# Tuning a nanobody against a TfoX N-terminal domain

The starting design is a nanobody modelled against a TfoX N-terminal domain-containing protein from an Ardenticatenales bacterium. Every pose and effect on binding here comes from structure prediction, not from a laboratory test.

Target sequence: MTTSEEQYEEVVDELVFTEQVTPGKAFGMPCLYANGYLFAGLEAGELVMKLPEPERTRALKLPGASLFDPSGRDMPMREWVQVPVQHAALWNELAHAALAYIRSFPPKPPRTKRGKAEG

Starting nanobody: EVQLVESGGGLVQPGGSLRLSCAASGVDVSGLTGGWFRQAPGKGREFVATHGSYGSYGRTNYADSVKGRFTISRDNAGNSVYLQMNSLRAEDTAVYYCLFESDPFDTDAPNVEYWGQGTQVTVSS

Predicted complex (target, then binder):
């Protein structure tokens, strides 16, 4: 059990208990959904989050924080910030900002299913 | 009309290889996550592999049972996703279904889930 996994579990427990947040996975990354939208996850021991301004700019000033680059090819995502576990004291606050951001989006439309999708 | 058509299935001996293809028409899949699921007789459909769109920068994920043996790839110009299957085992026998769905990182993507008709893979002596 790594420190980052323990700290991430604290964030998950708080959000799931208090905020109707659903844990899941995306491409093997443990992550969090609200209203069907992914807004946070744990990648390589760091908390990744879709953040609005000004929170994104503030988070990027933390030592070791960076824009999330899932390809590893210097193609970072514009709104996604990766924050090292050394700043875990800020993870709950940042995760709440990410949650508020994703909740400001229009409701995800009903899923359109086609083909031989069996339960 | 949206259609996903799988091909490349067949009968193969243990240790052999197959390459599955899935071609989409009626929709541009470049913004969608592509993937493969399989269903063995009497079992539920299980996840095999996914390949993200450009919105998730092509991230991949594999079921533990196929890691190191199967490789998912895509060709957005050809509106297609592929599954290279090596070192096949009897337990890989199943109908393989391709999938294109909303990319989890793309909040602007349509909320869709499109399945193909399936292609049979049989691994037998």
């Amino acid at each position: 059990m790594t420190t980052s996994e323990e700290q991430y579990e604290e964030v998950v427990d708080e959000l799931v208990f208090t905020e109707q947040v659903t844990p899941g996975k995306a491409f093997g990354m443990p992550c969090l959904y609200a209203n069907g939208y992914l807004f946070a996850g744990l990648e390589a021991g760091e908390l990744v989050m879709k953040l609005p301004e000004p929170e994104r700019t503030r988070a990027l000033k933390l030592p070791g924080a960076s824009l999330f680059d899932p390809s590893g090819r210097d193609m970072p995502m514009r709104e996604w910030v990766q924050v090292p576990v050394q700043h875990a004291a800020l993870w709950n606050e940042l995760a709440h900002a990410a949650l508020a951001y994703i909740r400001s989006f229009p409701p995800k439309p009903p899923r359109t299913k086609r083909g031989k999708a069996e339960g | 009309e949206v259609q996903l058509v799988e091909s490349g299935g067949g009968l193969v001996q243990p240790g052999g290889s197959l390459r599955l293809s899935c071609a989409a028409s009626g929709v541009d899949v470049s913004g969608l996550t592509g993937g493969w699921f399989r269903q063995a007789p009497g079992k539920g459909r299980e996840f095999v592999a996914t390949h993200g769109s450009y919105g998730s920068y092509g991230r991949t994920n594999y079921a533990d049972s196929v890691k190191g043996r199967f490789t998912i790839s895509r060709d957005n110009a050809g509106n297609s996703v592929y599954l290279q299957m090596n070192s096949l085992r009897a337990e890989d026998t199943a109908v393989y279904y391709c999938l294109f769905e909303s990319d989890p990182f793309d909040t602007d993507a349509p909320n869709v889930e499109y399945w193909g008709q399936g292609t049979q893979v049989t691994v037998s002596s």

Numbering runs sequentially along each chain, without an antibody scheme. The nanobody's CDR2 and CDR3 loops surround target Phe27, with binder Phe105 nestled among hydrophobic side chains. Further along CDR3, binder Asn111 to Trp115 lie beside the target's basic tail, pairing backbone to backbone. All mutations are in the binder, and each design is built on and compared with the running best.

1. What does p.Ser56Met + p.Phe105Ala do to the starting design? It ranks far worse, and the model cannot place it reliably. Binder Ser56 touches only target Phe27, whereas binder Phe105 lies against target Phe27, Met29, Leu38, Phe68, Met77 and Trp80. Alanine probably leaves that hydrophobic pocket empty, though methionine may share the blame.

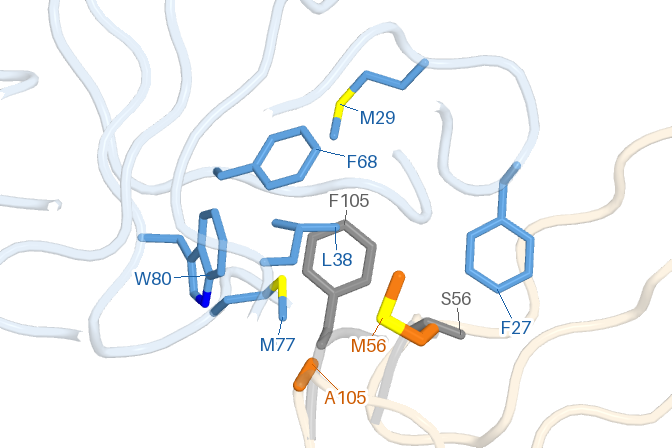
p.Ser56Met + p.Phe105Ala on the starting pose near target Phe27 and Trp80, with old side chains gray, new ones orange and target residues blue. Each close-up shows one of several predicted models, with close polar atoms joined by dashes; some don't hold up in repeat predictions, and the text doesn't count them.

2. How does p.Gly52Tyr + p.Arg59Ile fare? It is predicted to impair binding. The tyrosine reaches target Phe27, but isoleucine gives up the arginine's salt bridge to target Glu43 and its packing on Phe27 and Pro70. Binder Ser56 and Asn61 also leave Phe27, so the losses seem to outweigh the gain.

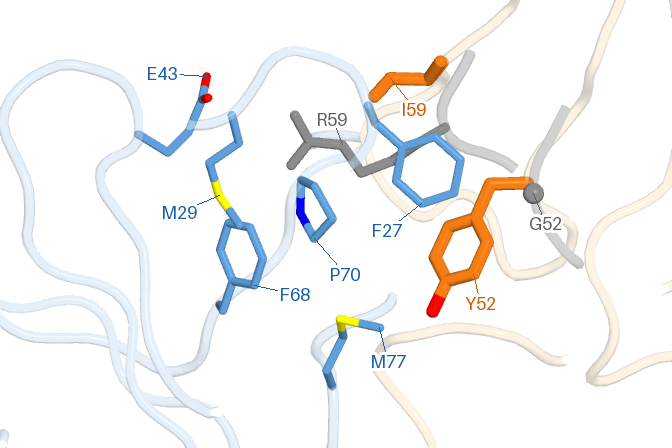
p.Gly52Tyr + p.Arg59Ile beside target Phe27, Glu43 and Pro70.

3. What about p.Thr33Gln + p.Tyr57Asp? This design is less likely to bind, by the model, and has no dependable pose. Binder Thr33 sits against target Phe27, while binder Tyr57 covers target Pro70, Ser71, Met75 and Met77. A short, charged aspartate plausibly suits that greasy surface poorly.

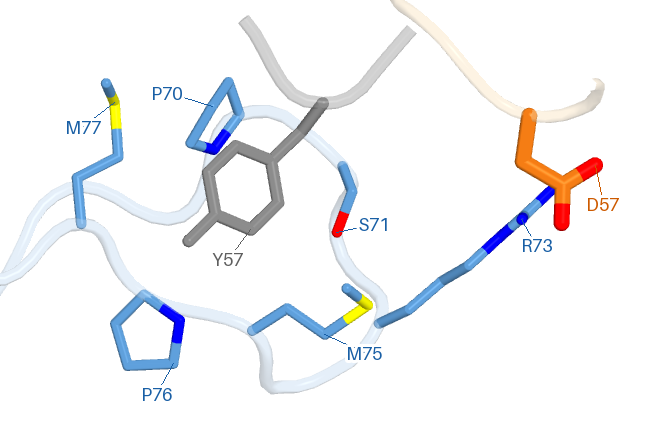
p.Tyr57Asp on the starting pose near target Pro70, Met75 and Met77.

4. Where does p.Thr33Gln + p.Gly55Pro + p.Phe105Asp land? It ranks far worse, with its position unresolved. Aspartate would put a charge in the hydrophobic pocket, the likeliest problem. Proline also constrains CDR2 near target Met77, and glutamine again replaces a threonine touching target Phe27.

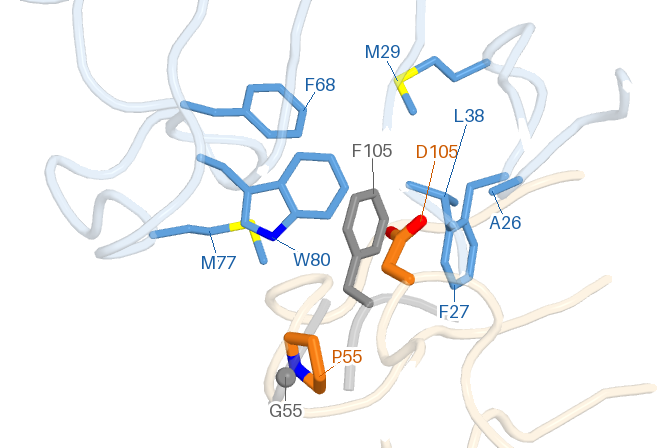
p.Gly55Pro + p.Phe105Asp on the starting pose near target Phe27, Met77 and Trp80.

5. What comes of p.Tyr57Lys + p.Thr107Ile + p.Asp108Pro? It is predicted to bind more tightly and becomes the running best. Lysine's long chain still covers target Pro70, Met75 and Met77, and its backbone hydrogen-bonds to Arg73. Isoleucine keeps threonine's contacts with target Tyr37 and Phe105 and adds Lys50 and Ile102. Proline also meets target Phe105, where aspartate had no lasting contact, and binder Ala109 gains a backbone hydrogen bond to target Tyr37. Broader nonpolar packing may explain the gain.

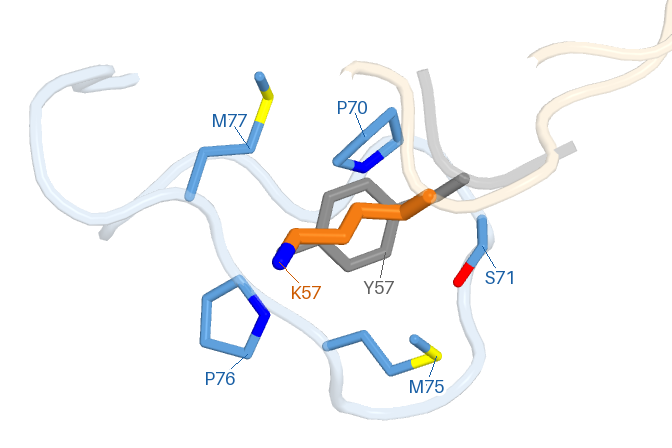
p.Tyr57Lys beside target Pro70, Met75 and Met77.

6. How does p.Thr50Ile + p.Arg59Tyr + p.Val112Tyr compare? It is expected to hurt badly. Isoleucine stays on target Phe27, and binder Tyr112 picks up target Thr112 and Glu118. But binder Tyr59 reduces the salt bridge with target Glu43 to a hydrogen bond and loses Pro70, while binder Glu113 and Tyr114 release target Arg114. Both regions appear to loosen.

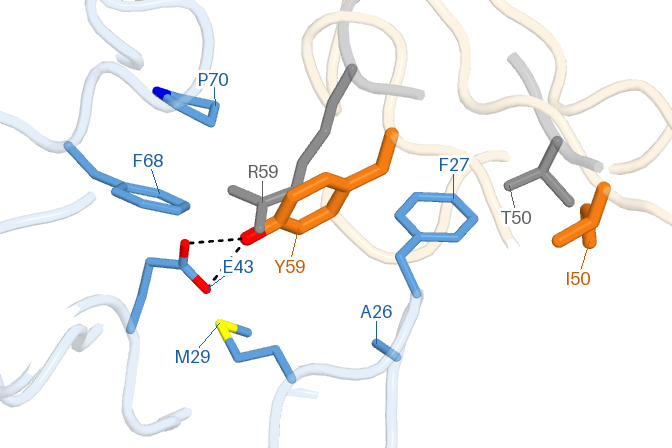
p.Thr50Ile + p.Arg59Tyr beside target Phe27, Glu43 and Pro70.

7. What happens with p.Arg59Lys + p.Phe105Ser + p.Pro108Met? Binding is predicted to be much weaker, and no clear pose emerges. Lysine keeps the charge facing target Glu43, and methionine replaces the proline on target Phe105. The small, polar serine is the chief suspect, since it cannot fill the pocket.

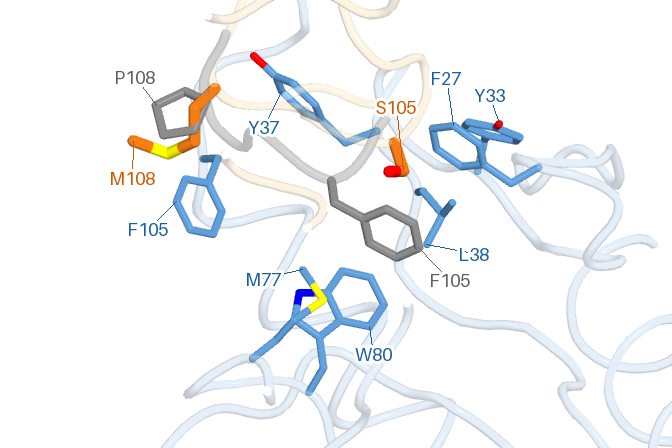
p.Phe105Ser + p.Pro108Met on the running best's pose near target Phe27, Trp80 and Phe105.

8. Does p.Asp106Arg + p.Val112Ile matter? Yes, it ranks far worse and cannot be placed with confidence. Binder Asp106 only grazes target Tyr37, and binder Val112 only grazes target Arg111 and Thr112, so the contacts do not explain this.

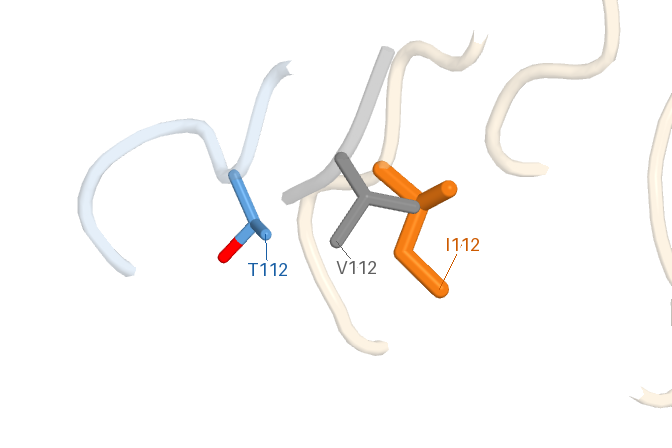
p.Val112Ile beside target Thr112.

9. And p.Tyr54Glu + p.Gly55Ile + p.Asp106Arg? This set is expected to help and joins the running best. Binder position 54 stays off the target, while 55 and 106 still just brush target Met77 and Tyr37. Binder Arg59 gains a hydrogen bond to target Phe27's backbone, and binder Phe105 loses target Met29, suggesting an indirect effect. Binder Arg106 is tolerated here, which casts suspicion on the previous design's Ile112.

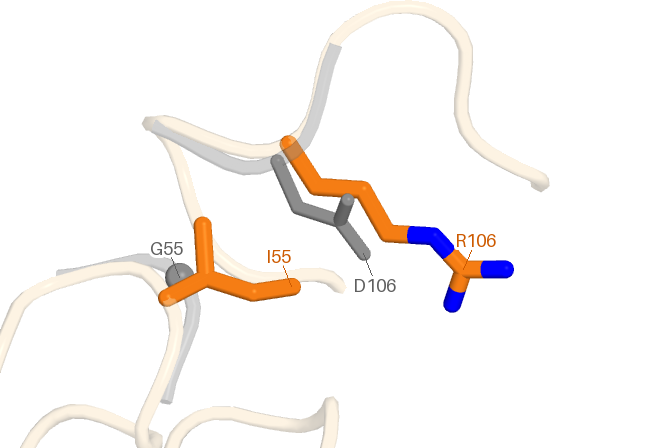
p.Gly55Ile + p.Asp106Arg, with no target residue close enough to draw.

10. What follows from p.Gly52Pro + p.Ile107Leu + p.Glu113Tyr? The design is far less likely to bind, by the model, and its pose is uncertain. Tyrosine cannot reproduce binder Glu113's salt bridges to target Arg111 and Lys113. Proline near target Phe27 and leucine's different branching near Tyr37 could also contribute.

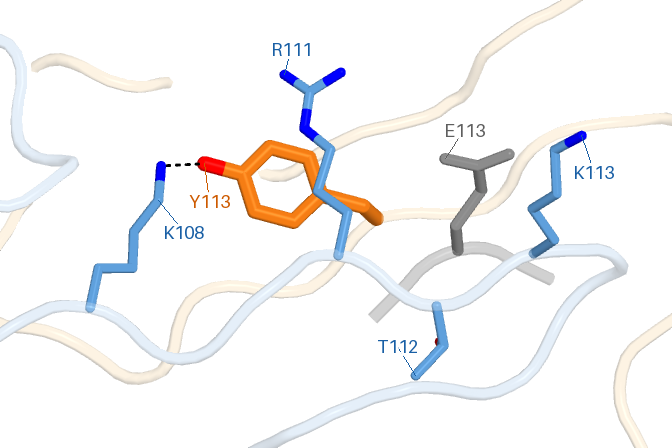
p.Glu113Tyr beside target Arg111 and Lys113.

11. What is the effect of p.Thr33Ala + p.Ser102Pro? It is predicted to improve binding, so both mutations enter the running best. Alanine mostly withdraws from target Phe27, and proline drops serine's faint contact with target Lys108, but binder Asp103 now rests against Phe27. The extra room or a stiffer CDR3 may let the loop settle.

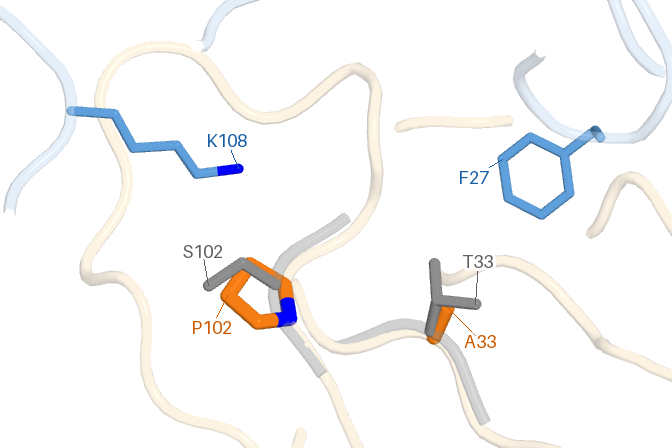
p.Thr33Ala + p.Ser102Pro beside target Phe27 and Lys108.

12. How about p.Ile55Leu + p.Tyr114Ala? It ranks far worse, without a trustworthy pose. Binder Ile55 hardly reaches target Met77, whereas binder Tyr114 lies against target Arg114. Removing that ring, which can stack on arginine, seems the likelier cause.

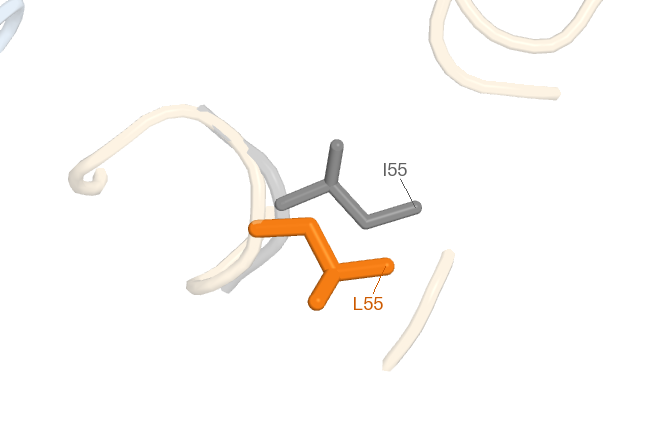
p.Ile55Leu on the running best's pose, with no target residue close enough to draw.

13. What does p.Lys57Leu + p.Glu113Asp bring? It is predicted to impair binding severely. Aspartate preserves glutamate's salt bridge to target Arg111 and its backbone pairing. Leucine keeps target Pro70 and Met75 but loses Met77, and binder Arg59 loses its hydrogen bonds to the backbone of target Phe27 and Pro70. The visible damage is in CDR2, though neither mutation is tested alone.

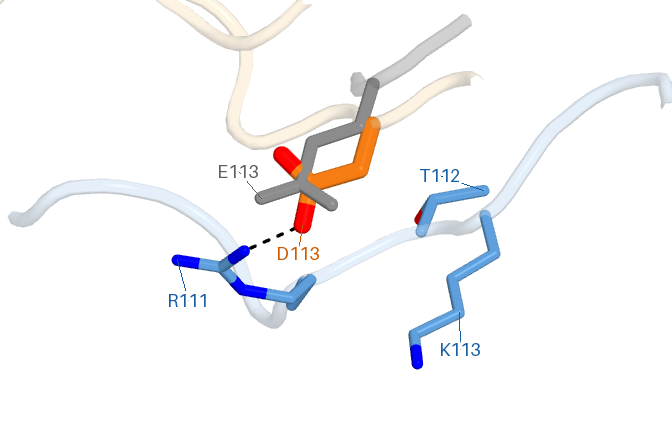
p.Glu113Asp beside target Arg111, Thr112 and Lys113.

14. Where does p.Arg59Asp + p.Asp103Leu + p.Ile107Leu leave things? Predicted binding is far weaker, with no settled pose. Aspartate at binder position 59 would face target Glu43 with a like charge, probably turning attraction into repulsion. The leucines also alter side chains resting on target Phe27 and Tyr37.

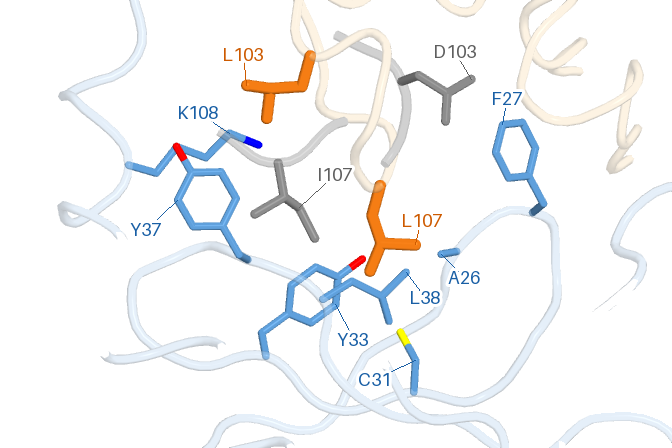
p.Asp103Leu + p.Ile107Leu on the running best's pose near target Phe27 and Tyr37.

15. What of p.Leu32Tyr + p.Ile55Gly + p.Lys57Tyr? It is expected to hurt considerably. Binder position 32 stays clear of the target, and 55 still skims target Met77. The restored Tyr57 touches target Ser71 and Met75 but lacks lysine's contacts with Pro70 and Met77. Binder Arg59 again loses both hydrogen bonds to the target backbone, hinting that these depend on the surrounding loop.

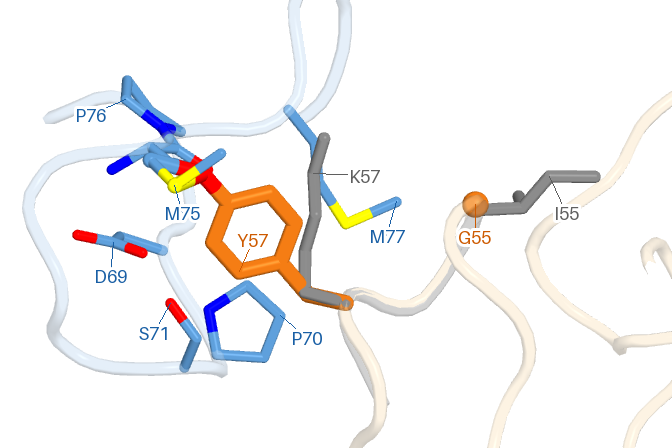
p.Ile55Gly + p.Lys57Tyr beside target Pro70, Ser71, Met75 and Met77.

16. How does p.Thr50Ser + p.Ile107Trp + p.Tyr114Trp perform? It ranks far worse, and its placement is unreliable. Serine trims a side chain touching target Phe27. The tryptophans may be too bulky where isoleucine meets target Tyr37 and Ile102 and tyrosine meets target Arg114.

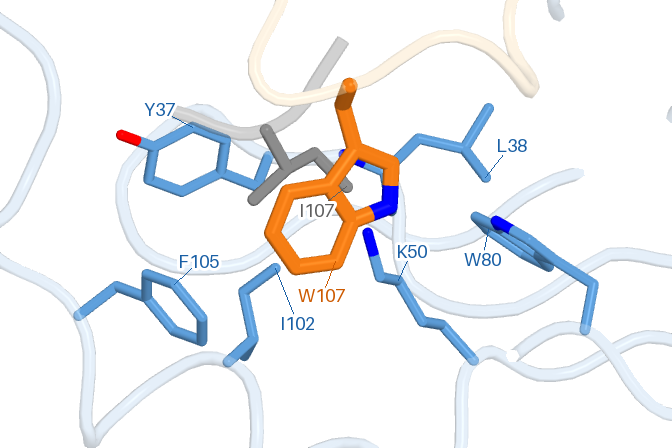
p.Ile107Trp beside target Tyr37, Ile102 and Phe105.

17. What changes with p.Thr50Trp + p.Pro104Met? The design is much less likely to bind, by the model. Both new side chains still touch target Phe27, but methionine loses proline's contact with target Ala26. The pose shifts and binder Ser56 and Arg59 leave Phe27, suggesting crowding around that ring.

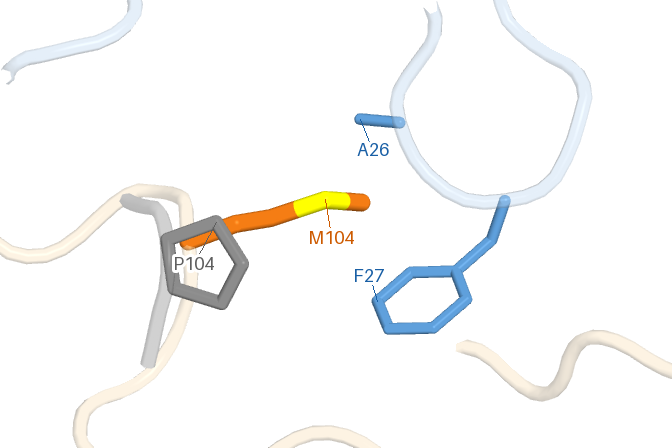
p.Pro104Met beside target Ala26 and Phe27.

18. How does p.Glu113Gln + p.Tyr114Thr turn out? It is predicted to bind far more weakly, with no convincing pose. Glutamine lacks the charge for a salt bridge to target Arg111, and threonine has no ring to lay against target Arg114. Together they probably weaken the hold on the tail.

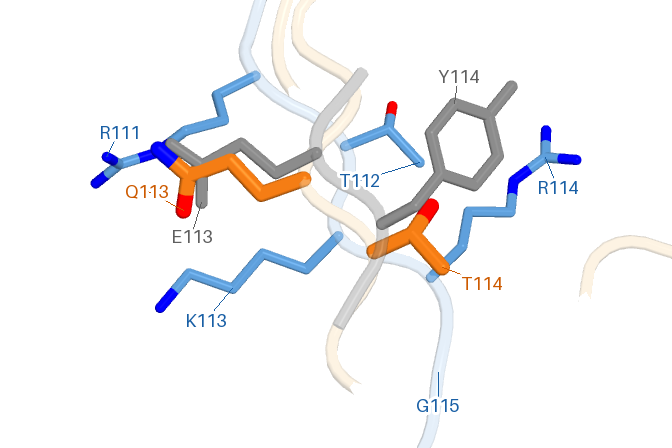
p.Glu113Gln + p.Tyr114Thr on the running best's pose near target Arg111 and Arg114.

The overall best is design 11, which ranks far better than the start and has a confidently predicted interface. It carries p.Thr33Ala + p.Tyr54Glu + p.Gly55Ile + p.Tyr57Lys + p.Ser102Pro + p.Asp106Arg + p.Thr107Ile + p.Asp108Pro.

Final nanobody: EVQLVESGGGLVQPGGSLRLSCAASGVDVSGLAGGWFRQAPGKGREFVATHGSEISKGRTNYADSVKGRFTISRDNAGNSVYLQMNSLRAEDTAVYYCLFEPDPFRIPAPNVEYWGQGTQVTVSS

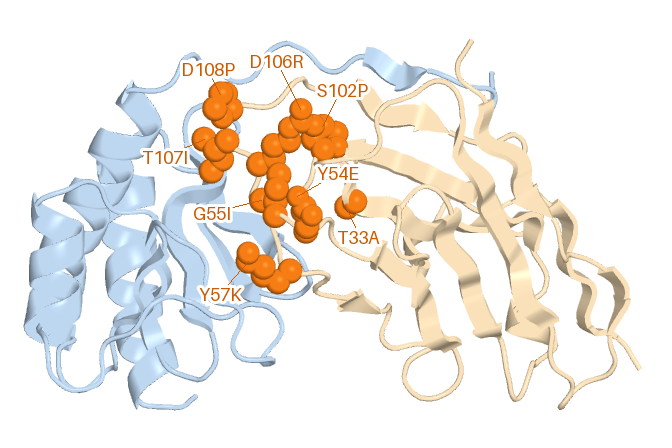
The final complex, with the target pale blue, the binder pale orange and side chains that differ from the start as orange spheres.

So what does this target want? Mutations always came in groups, so each preference is an inference. The predictions favor an aromatic ring at binder position 105, filling the pocket between target Phe27, Leu38, Phe68, Met77 and Trp80. They favor arginine at binder 59, pairing with target Glu43 and the nearby backbone, and lysine at 57, lying across target Pro70, Met75 and Met77. Binder Ile107 and Pro108 supply compact nonpolar packing on target Phe105. Along the basic tail, the model prefers backbone pairing, an acid at binder 113 for target Arg111, and tyrosine at 114 for target Arg114.

The predictions argue against small or charged residues in the pocket, an acid facing target Glu43, and added bulk at binder positions 33, 50 and 104 around target Phe27. They also caution against replacing binder Val112 or Ile107, even with a close relative.